Designing a minibinder against a cysteine desulfurase

A binder for this site must meet two kinds of chemistry at once. The target, cysteine desulfurase from Firmicutes bacterium ADurb.Bin467, presents a short helix rich in nonpolar side chains beside strands and loops that carry polar and charged groups. Covering nonpolar surface is generally favorable, but a polar group stripped of water needs a new partner.

Target sequence: MDASGLMEKKLYMVRRFLEAVPEALVNGPEPERGAPHILNMSFPNVRGETLLHALEAEGVYASTGSACSSRKKKVSPVLLAMGISPDRAECALRFSLSPHTELEEIDRAAEALREIYPKLKRFQRR

Starting binder, 82 residues: MAKLKLVDGEEYELDEIDVIEGASMVLAYEKGKMPNIKVDPKNVLELLKVILDYIDEHGAENIFSKEEIERMKKLVKKLEKQ

Modelled complex:
Amino acid sequence: MDASGLMEKKLYMVRRFLEAVPEALVNGPEPERGAPHILNMSFPNVRGETLLHALEAEGVYASTGSACSSRKKKVSPVLLAMGISPDRAECALRFSLSPHTELEEIDRAAEALREIYPKLKRFQRR
Amino acid sequence: MAKLKLVDGEEYELDEIDVIEGASMVLAYEKGKMPNIKVDPKNVLELLKVILDYIDEHGAENIFSKEEIERMKKLVKKLEKQ
Repeated sequence: MDASGLMEKKLYMVRRFLEAVPEALVNGPEPERGAPHILNMSFPNVRGETLLHALEAEGVYASTGSACSSRKKKVSPVLLAMGISPDRAECALRFSLSPHTELEEIDRAAEALREIYPKLKRFQRR
Repeated sequence: MAKLKLVDGEEYELDEIDVIEGASMVLAYEKGKMPNIKVDPKNVLELLKVILDYIDEHGAENIFSKEEIERMKKLVKKLEKQ
């Protein structure tokens, strides 16, 4: 049993995020089979950088999952190597959890997603 | 920083979190738990090499079990035969 409850927090996050954005996609293995402190999800039709910026304004922190690069690419090479399409990878965010992550923080992030994602999807230009 | 070159010819830099995430995905791939769409085995092989080089350099036995490391090494050999 995970003494820190980290996997349980990850699974809770997945559930709340999918409730908030039903069209979101989990990238990688089933959440319970991957690293307990990392959740990677794509939010279709909204660039990850755009969604990240809006979430940070609400106090929710994530990353695009890419190391700093002078080539201006915001797409995770791990996702690309594992066959995730470039379009899907471009909409991906990586969320980190720690033993100090509280369920209320996960709830706040889910509510922020519910409010923000539909608005950004409407404004996203091709 | 580790460097990954994919079949598209592009080179990427990976940090430690990328390596951990990549290992979890590669191990799922080895078990047939990843969708088998558009995956190029050469990309998986290159990612595996970068992960294993990182483990050798940093002594990542605290992050990955000996069993996980051996599975990745066996997968490298399997993919090199294809």

All structures here are computed, and every statement about binding is a prediction drawn from a modeled interface, with nothing measured.

At the start, the binder's first two strands lie against target Pro77, Leu80 and Ala81. Its first helix runs from target Arg94, Ile38 and Asn40 toward Pro29 and Met82, and its second helix meets Val78, Ala81 and Met82. Changes are always in the binder, and each variant is built on, and compared with, the best design so far.

1. Y12F/I17M. Binder Tyr12, in the second strand, rests on target Pro77 and Leu80, while Ile17, in the first helix, lies against target Arg94. Predicted affinity is about the same. Phe12 keeps only the proline contact, Met17 reaches target Ile38 instead of the arginine, and binder Leu6 and Met34 each lose a contact. Gains and losses may cancel.

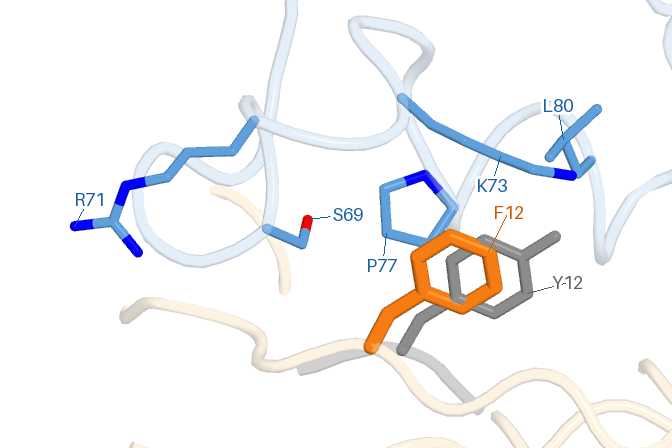
Y12F near target Pro77 and Leu80, with the old side chain gray, the new one orange and target residues blue. Throughout, dashed lines are the polar contacts of just the one model drawn; the text follows the consensus of the predictions, so the two can differ.

2. L6K/L14E. Binder Leu6, in the first strand, covers target Leu80 and Ala81, and Leu14, in the second, touches target Pro77. The variant underperforms badly in silico and is discarded. No reliable binding arrangement emerges. Both changes put charges where leucines met nonpolar surface, a likely cost, though their separate shares are unknown.

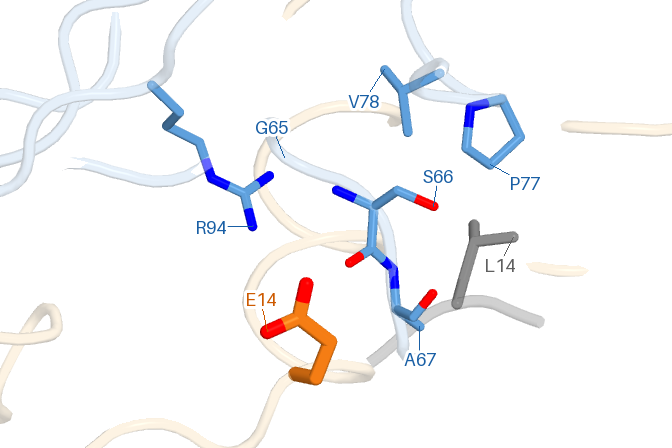
L14E near target Pro77, Val78 and Arg94, with the variant laid onto the earlier design's pose.

3. E13I/I37L. Glu13, in the binder's second strand, grazes target Pro77, and the loop residue Ile37 grazes target Gly83. Predicted affinity is essentially unchanged, so the starting design stays. Ile13 now touches target Ala67 and Leu37 touches target Ile84, but these nonpolar contacts seem to add little.

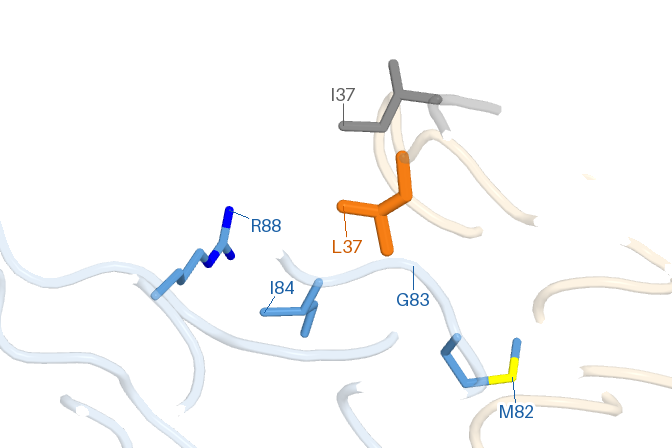
I37L beside target Met82, Gly83, Ile84 and Arg88.

4. S24W/V26K. Both positions are in the binder's first helix, Ser24 in faint contact with target Pro29, Gly34 and Ala35, and Val26 with target Met82. The variant is predicted to bind far more weakly and is dropped. Its placement on the target is too uncertain to read contacts. Tryptophan may be too large for the space by the target loop, or lysine may be poorly accommodated near the methionine.

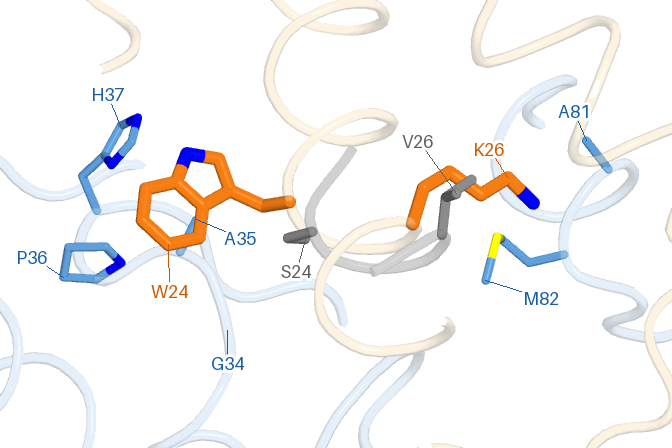
S24W/V26K near target Gly34, Ala35 and Met82.

5. I17M/I37Q. Binder Ile17 lies against target Arg94, and Ile37 only skims target Gly83. Predicted affinity is higher, and this becomes the best design so far. Met17 contacts target Ile38, a suitable partner for its flexible nonpolar chain, while Gln37 has no lasting target contact and may be more comfortable in water than isoleucine. Since I17M also appears in the neutral variant 1, the gain belongs to the pair, and both changes are carried forward.

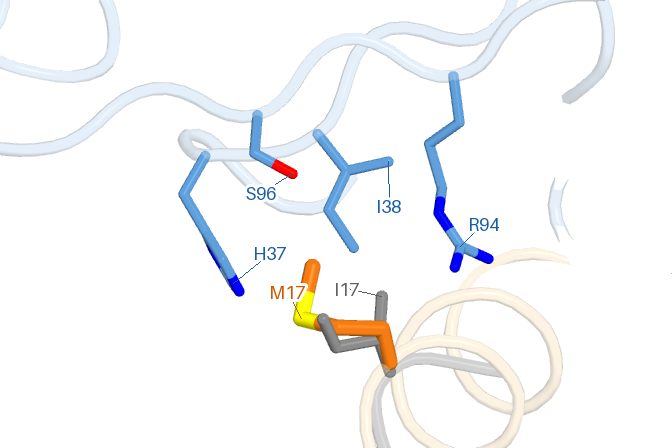
I17M among target His37, Ile38, Arg94 and Ser96.

6. S24T/M25E. In the first helix, binder Ser24 brushes target Pro29, Gly34 and Ala35, while Met25 rests on target Gly28, Leu79 and Met82. This variant underperforms in silico and is set aside. Thr24 settles against target Gly34 and Ala35, and binder Gln37 gains a hydrogen bond to the target Met82 backbone. Glu25, however, touches only target Pro29 and Met82, and binder Ile20 and Met34 each lose a contact. A carboxylate in this largely nonpolar spot plausibly outweighs the gains.

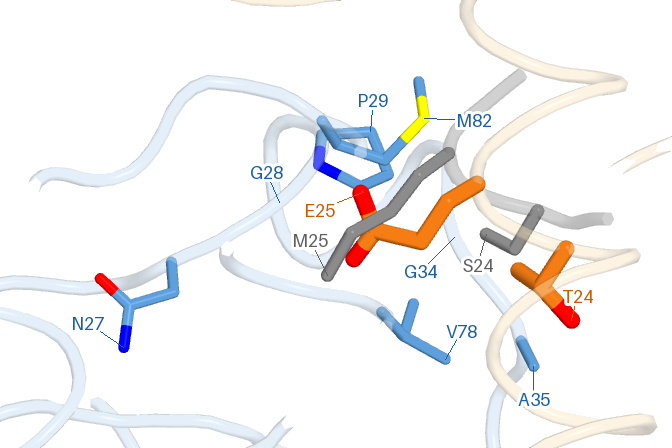
S24T/M25E near target Gly28, Pro29, Gly34, Ala35 and Met82.

7. E10H/E21Y. Binder Glu10, in the second strand, has no persistent target contact. Glu21, in the first helix, touches target Ile38, hydrogen-bonds to Asn40 and forms a salt bridge with Arg94. Predicted affinity is much lower, and the variant is dropped. His10 also stays clear of the target. Tyr21 touches target Ile38, Asn40, Val78 and Leu79 but makes neither polar bond, suggesting that wider contact cannot replace the carboxylate's interactions.

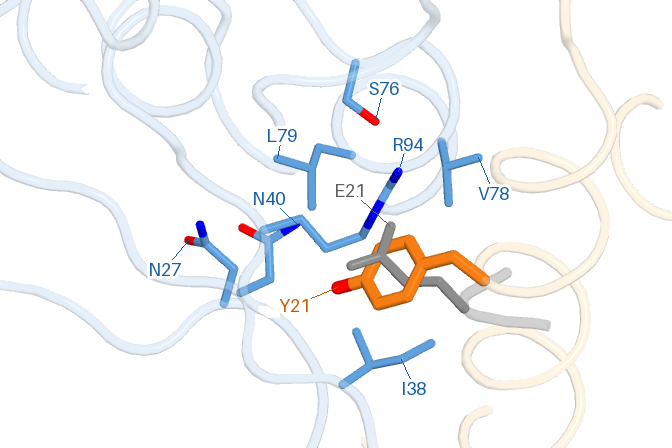
E21Y among target Ile38, Asn40, Val78, Leu79 and Arg94.

8. E21Y/V44W. Binder Glu21 bonds to target Asn40 and Arg94, and Val44, in the second helix, touches target Met82. The variant is predicted to bind much more weakly and is not kept. Tyr21 again lacks both bonds. Trp44 reaches target Ala81 and Met82, while binder Val26 and Met34 lose contact with that methionine. Two large losses sharing E21Y point toward position 21, although the tryptophan may contribute.

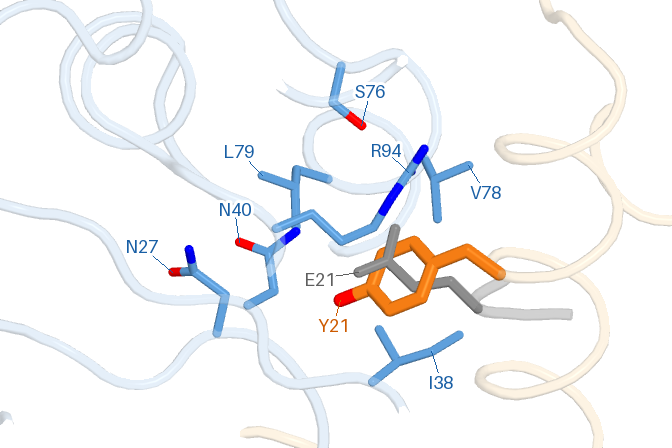
E21Y near target Ile38, Asn40, Ser76 and Arg94.

9. K31S/N36D. Neither binder Lys31, in the first helix, nor Asn36, in the following loop, makes steady contact with the target. The variant performs about equally in silico, leaving the best design so far in place. Ser31 and Asp36 also remain free of the target, probably explaining the tolerance, though binder Met34 loses its contact with target Met82.

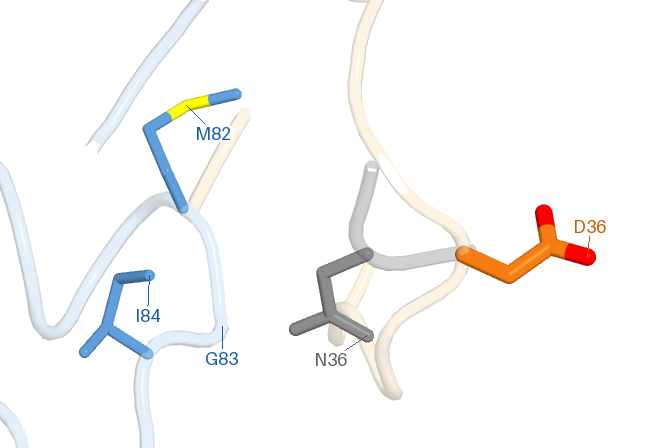
N36D near target Met82, Gly83 and Ile84.

10. E13L/E21Q. Binder Glu13 lightly touches target Cys68 and Pro77, while Glu21 contacts target Ile38 and bonds to Asn40 and Arg94. Predicted affinity is lower, so neither change is kept. Leu13 only grazes the proline. Gln21 retains the hydrogen bond to Asn40 but loses the Ile38 contact and the salt bridge. Because glutamine is nearly glutamate's shape, the missing charge is the likely cause.

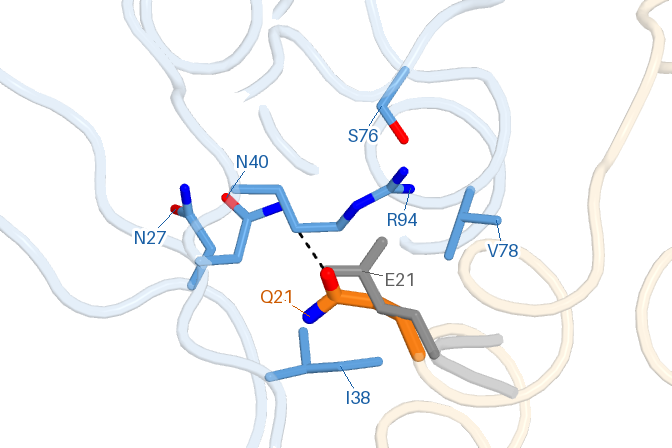
E21Q among target Ile38, Asn40 and Arg94.

11. E13L/I20F. Binder Glu13 brushes target Cys68 and Pro77, and Ile20, in the first helix, leans on target Ile38. Predicted affinity holds about level, and the best design so far stands. Leu13 brushes the same residues, while Phe20 only skims target His37 and Ile38. The apparent tolerance of E13L strengthens the inference that E21Q accounts for the loss in variant 10.

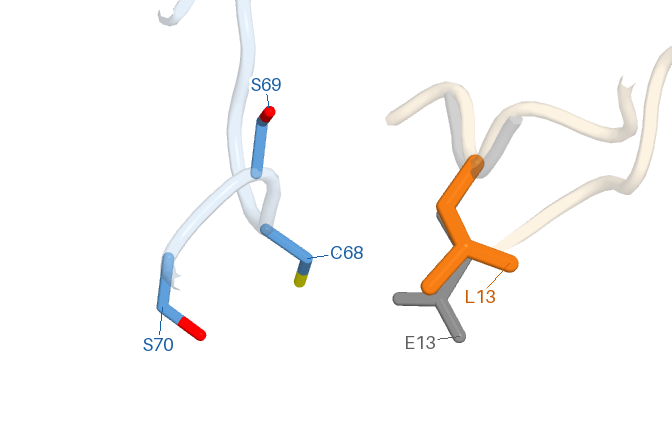
E13L beside target Cys68, Ser69 and Ser70.

12. E13I/N36F. Binder Glu13 makes glancing contact with target Cys68 and Pro77, and Asn36 has no steady target partner. The variant is predicted to bind more weakly and is discarded. Ile13 touches target Ala67, and Phe36 reaches target Asn27, Ile84 and Arg88. E13I appears in the neutral variant 3, which casts some suspicion on the phenylalanine, but the added contacts do not explain the decline.

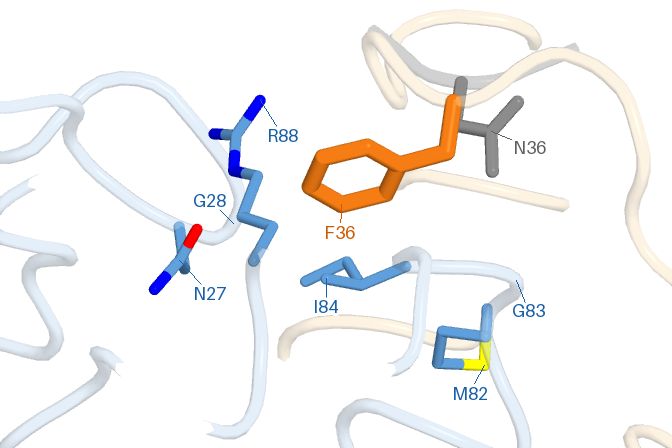
N36F near target Asn27, Ile84 and Arg88.

13. L6N/P35S. Binder Leu6 covers target Leu80 and Ala81, and the loop residue Pro35 grazes target Gly28. The variant underperforms in silico and is dropped. Neither new residue holds a target contact. Binder Tyr12 also loses target Leu80, and Leu14 loses target Pro77. Leu6 may therefore help seat both strands on the target helix, though removing proline could also loosen the binder loop.

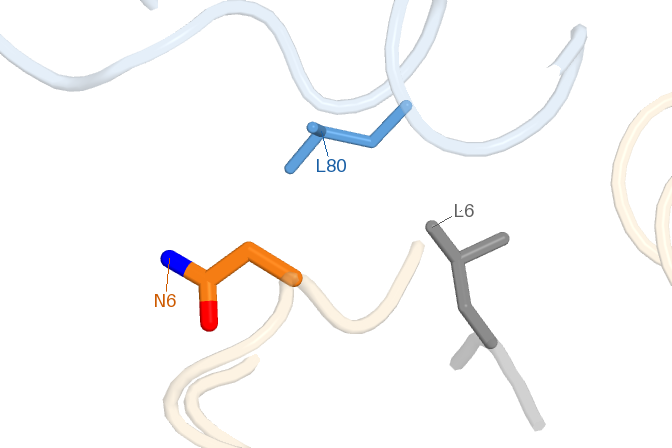
L6N near target Leu80, with the old binder laid onto the new pose.

14. L14K/A28L. Binder Leu14 rests on target Pro77, and Ala28, in the first helix, on target Pro29. Predicted affinity is far lower, and the changes are not kept. The complex cannot be modeled with confidence. As in variant 2, a charge replaces Leu14, suggesting that this position prefers a nonpolar side chain, but leucine at 28 could also crowd the target loop.

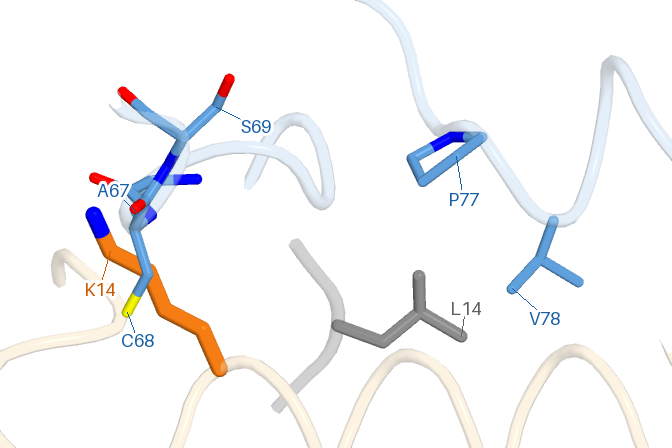
L14K near target Ala67, Pro77 and Val78, with the variant laid onto the earlier design's pose.

15. V26Q/K33E. Binder Val26 touches target Met82, and the loop residue Lys33 brushes target Pro29. The variant outperforms the best design so far in silico and takes its place. Gln26 keeps the methionine contact, although binder Met34 and Val44 lose theirs. Binder Glu33 now lies against target Arg33. No salt bridge is seen, but exchanging a positive charge for a negative one near arginine plausibly helps. Neither change is tested alone, and both are carried forward.

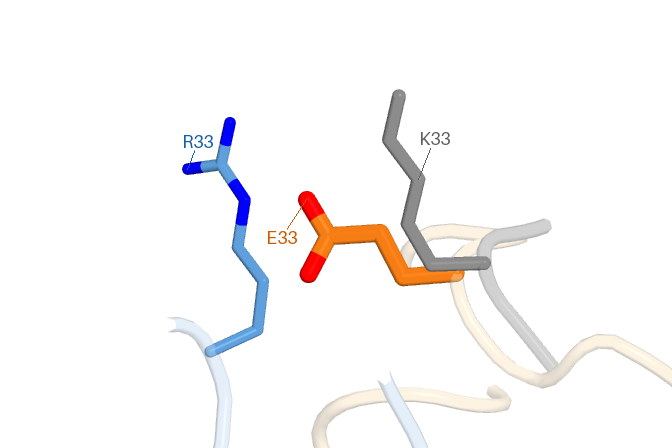
Binder K33E beside target Arg33.

16. M25L/L47F. Binder Met25 now contacts target Leu79 and Met82, and Leu47, in the second helix, contacts target Val78, Ala81 and Met82. The variant is predicted to bind far more weakly and is discarded. Leu25 no longer reaches Leu79, and Phe47 loses Met82, while binder Asp18 and Glu21 gain contact with target Val78. Both replacements are nonpolar, so a poorer fit in shape is the likely problem, at either position or both.

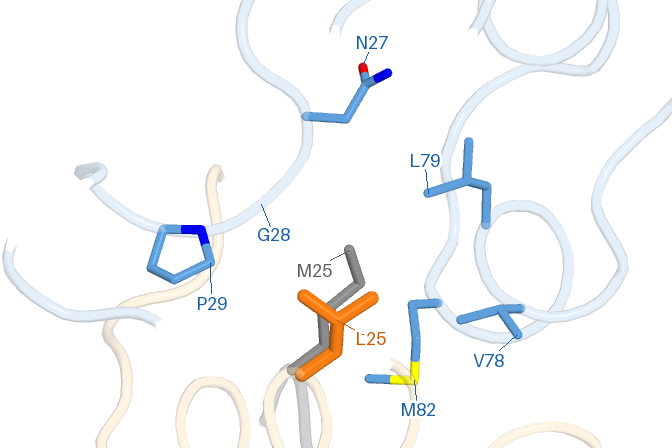
M25L among target Val78, Leu79 and Met82.

The best design overall is variant 15, which carries I17M/V26Q/K33E/I37Q. It is predicted to bind far more tightly than the starting binder, and its interface is modeled with confidence.

Final sequence: MAKLKLVDGEEYELDEMDVIEGASMQLAYEKGEMPNQKVDPKNVLELLKVILDYIDEHGAENIFSKEEIERMKKLVKKLEKQ

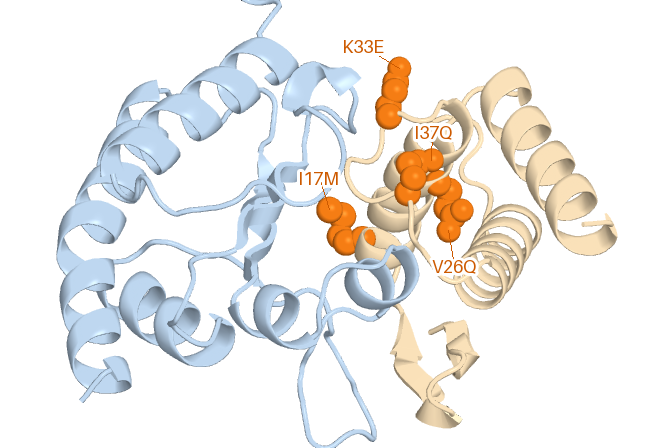
The final complex, with the target pale blue, the binder pale orange and the side chains that differ from the start as orange spheres.

For this target, the predictions favor nonpolar cover over the helix from Pro77 to Met82. Binder Leu6, Tyr12 and Leu14 lie over target Pro77, Leu80 and Ala81, while the long, flexible Met25 reaches Leu79 and Met82, and Leu47 spans Val78, Ala81 and Met82. Beside this patch, they favor glutamate at binder position 21, bonding to target Asn40 and Arg94, with binder Asp15 and Asp18 also pairing with that arginine. The favored combinations add methionine at 17 against target Ile38, glutamate at 33 near target Arg33, and glutamine at 26 and 37.

The predictions argue against removing the charge at 21, placing polar or charged side chains at 6, 14 or 25, and reshaping the Met25 and Leu47 pair. Small residues at 24 and 28, against the target loops, appear safer than larger ones, though every change here comes paired with another. Extra nonpolar contacts at 13, 36 and 37 bring no predicted gain, so matching charge and shape appears to matter more than simply touching more of the target.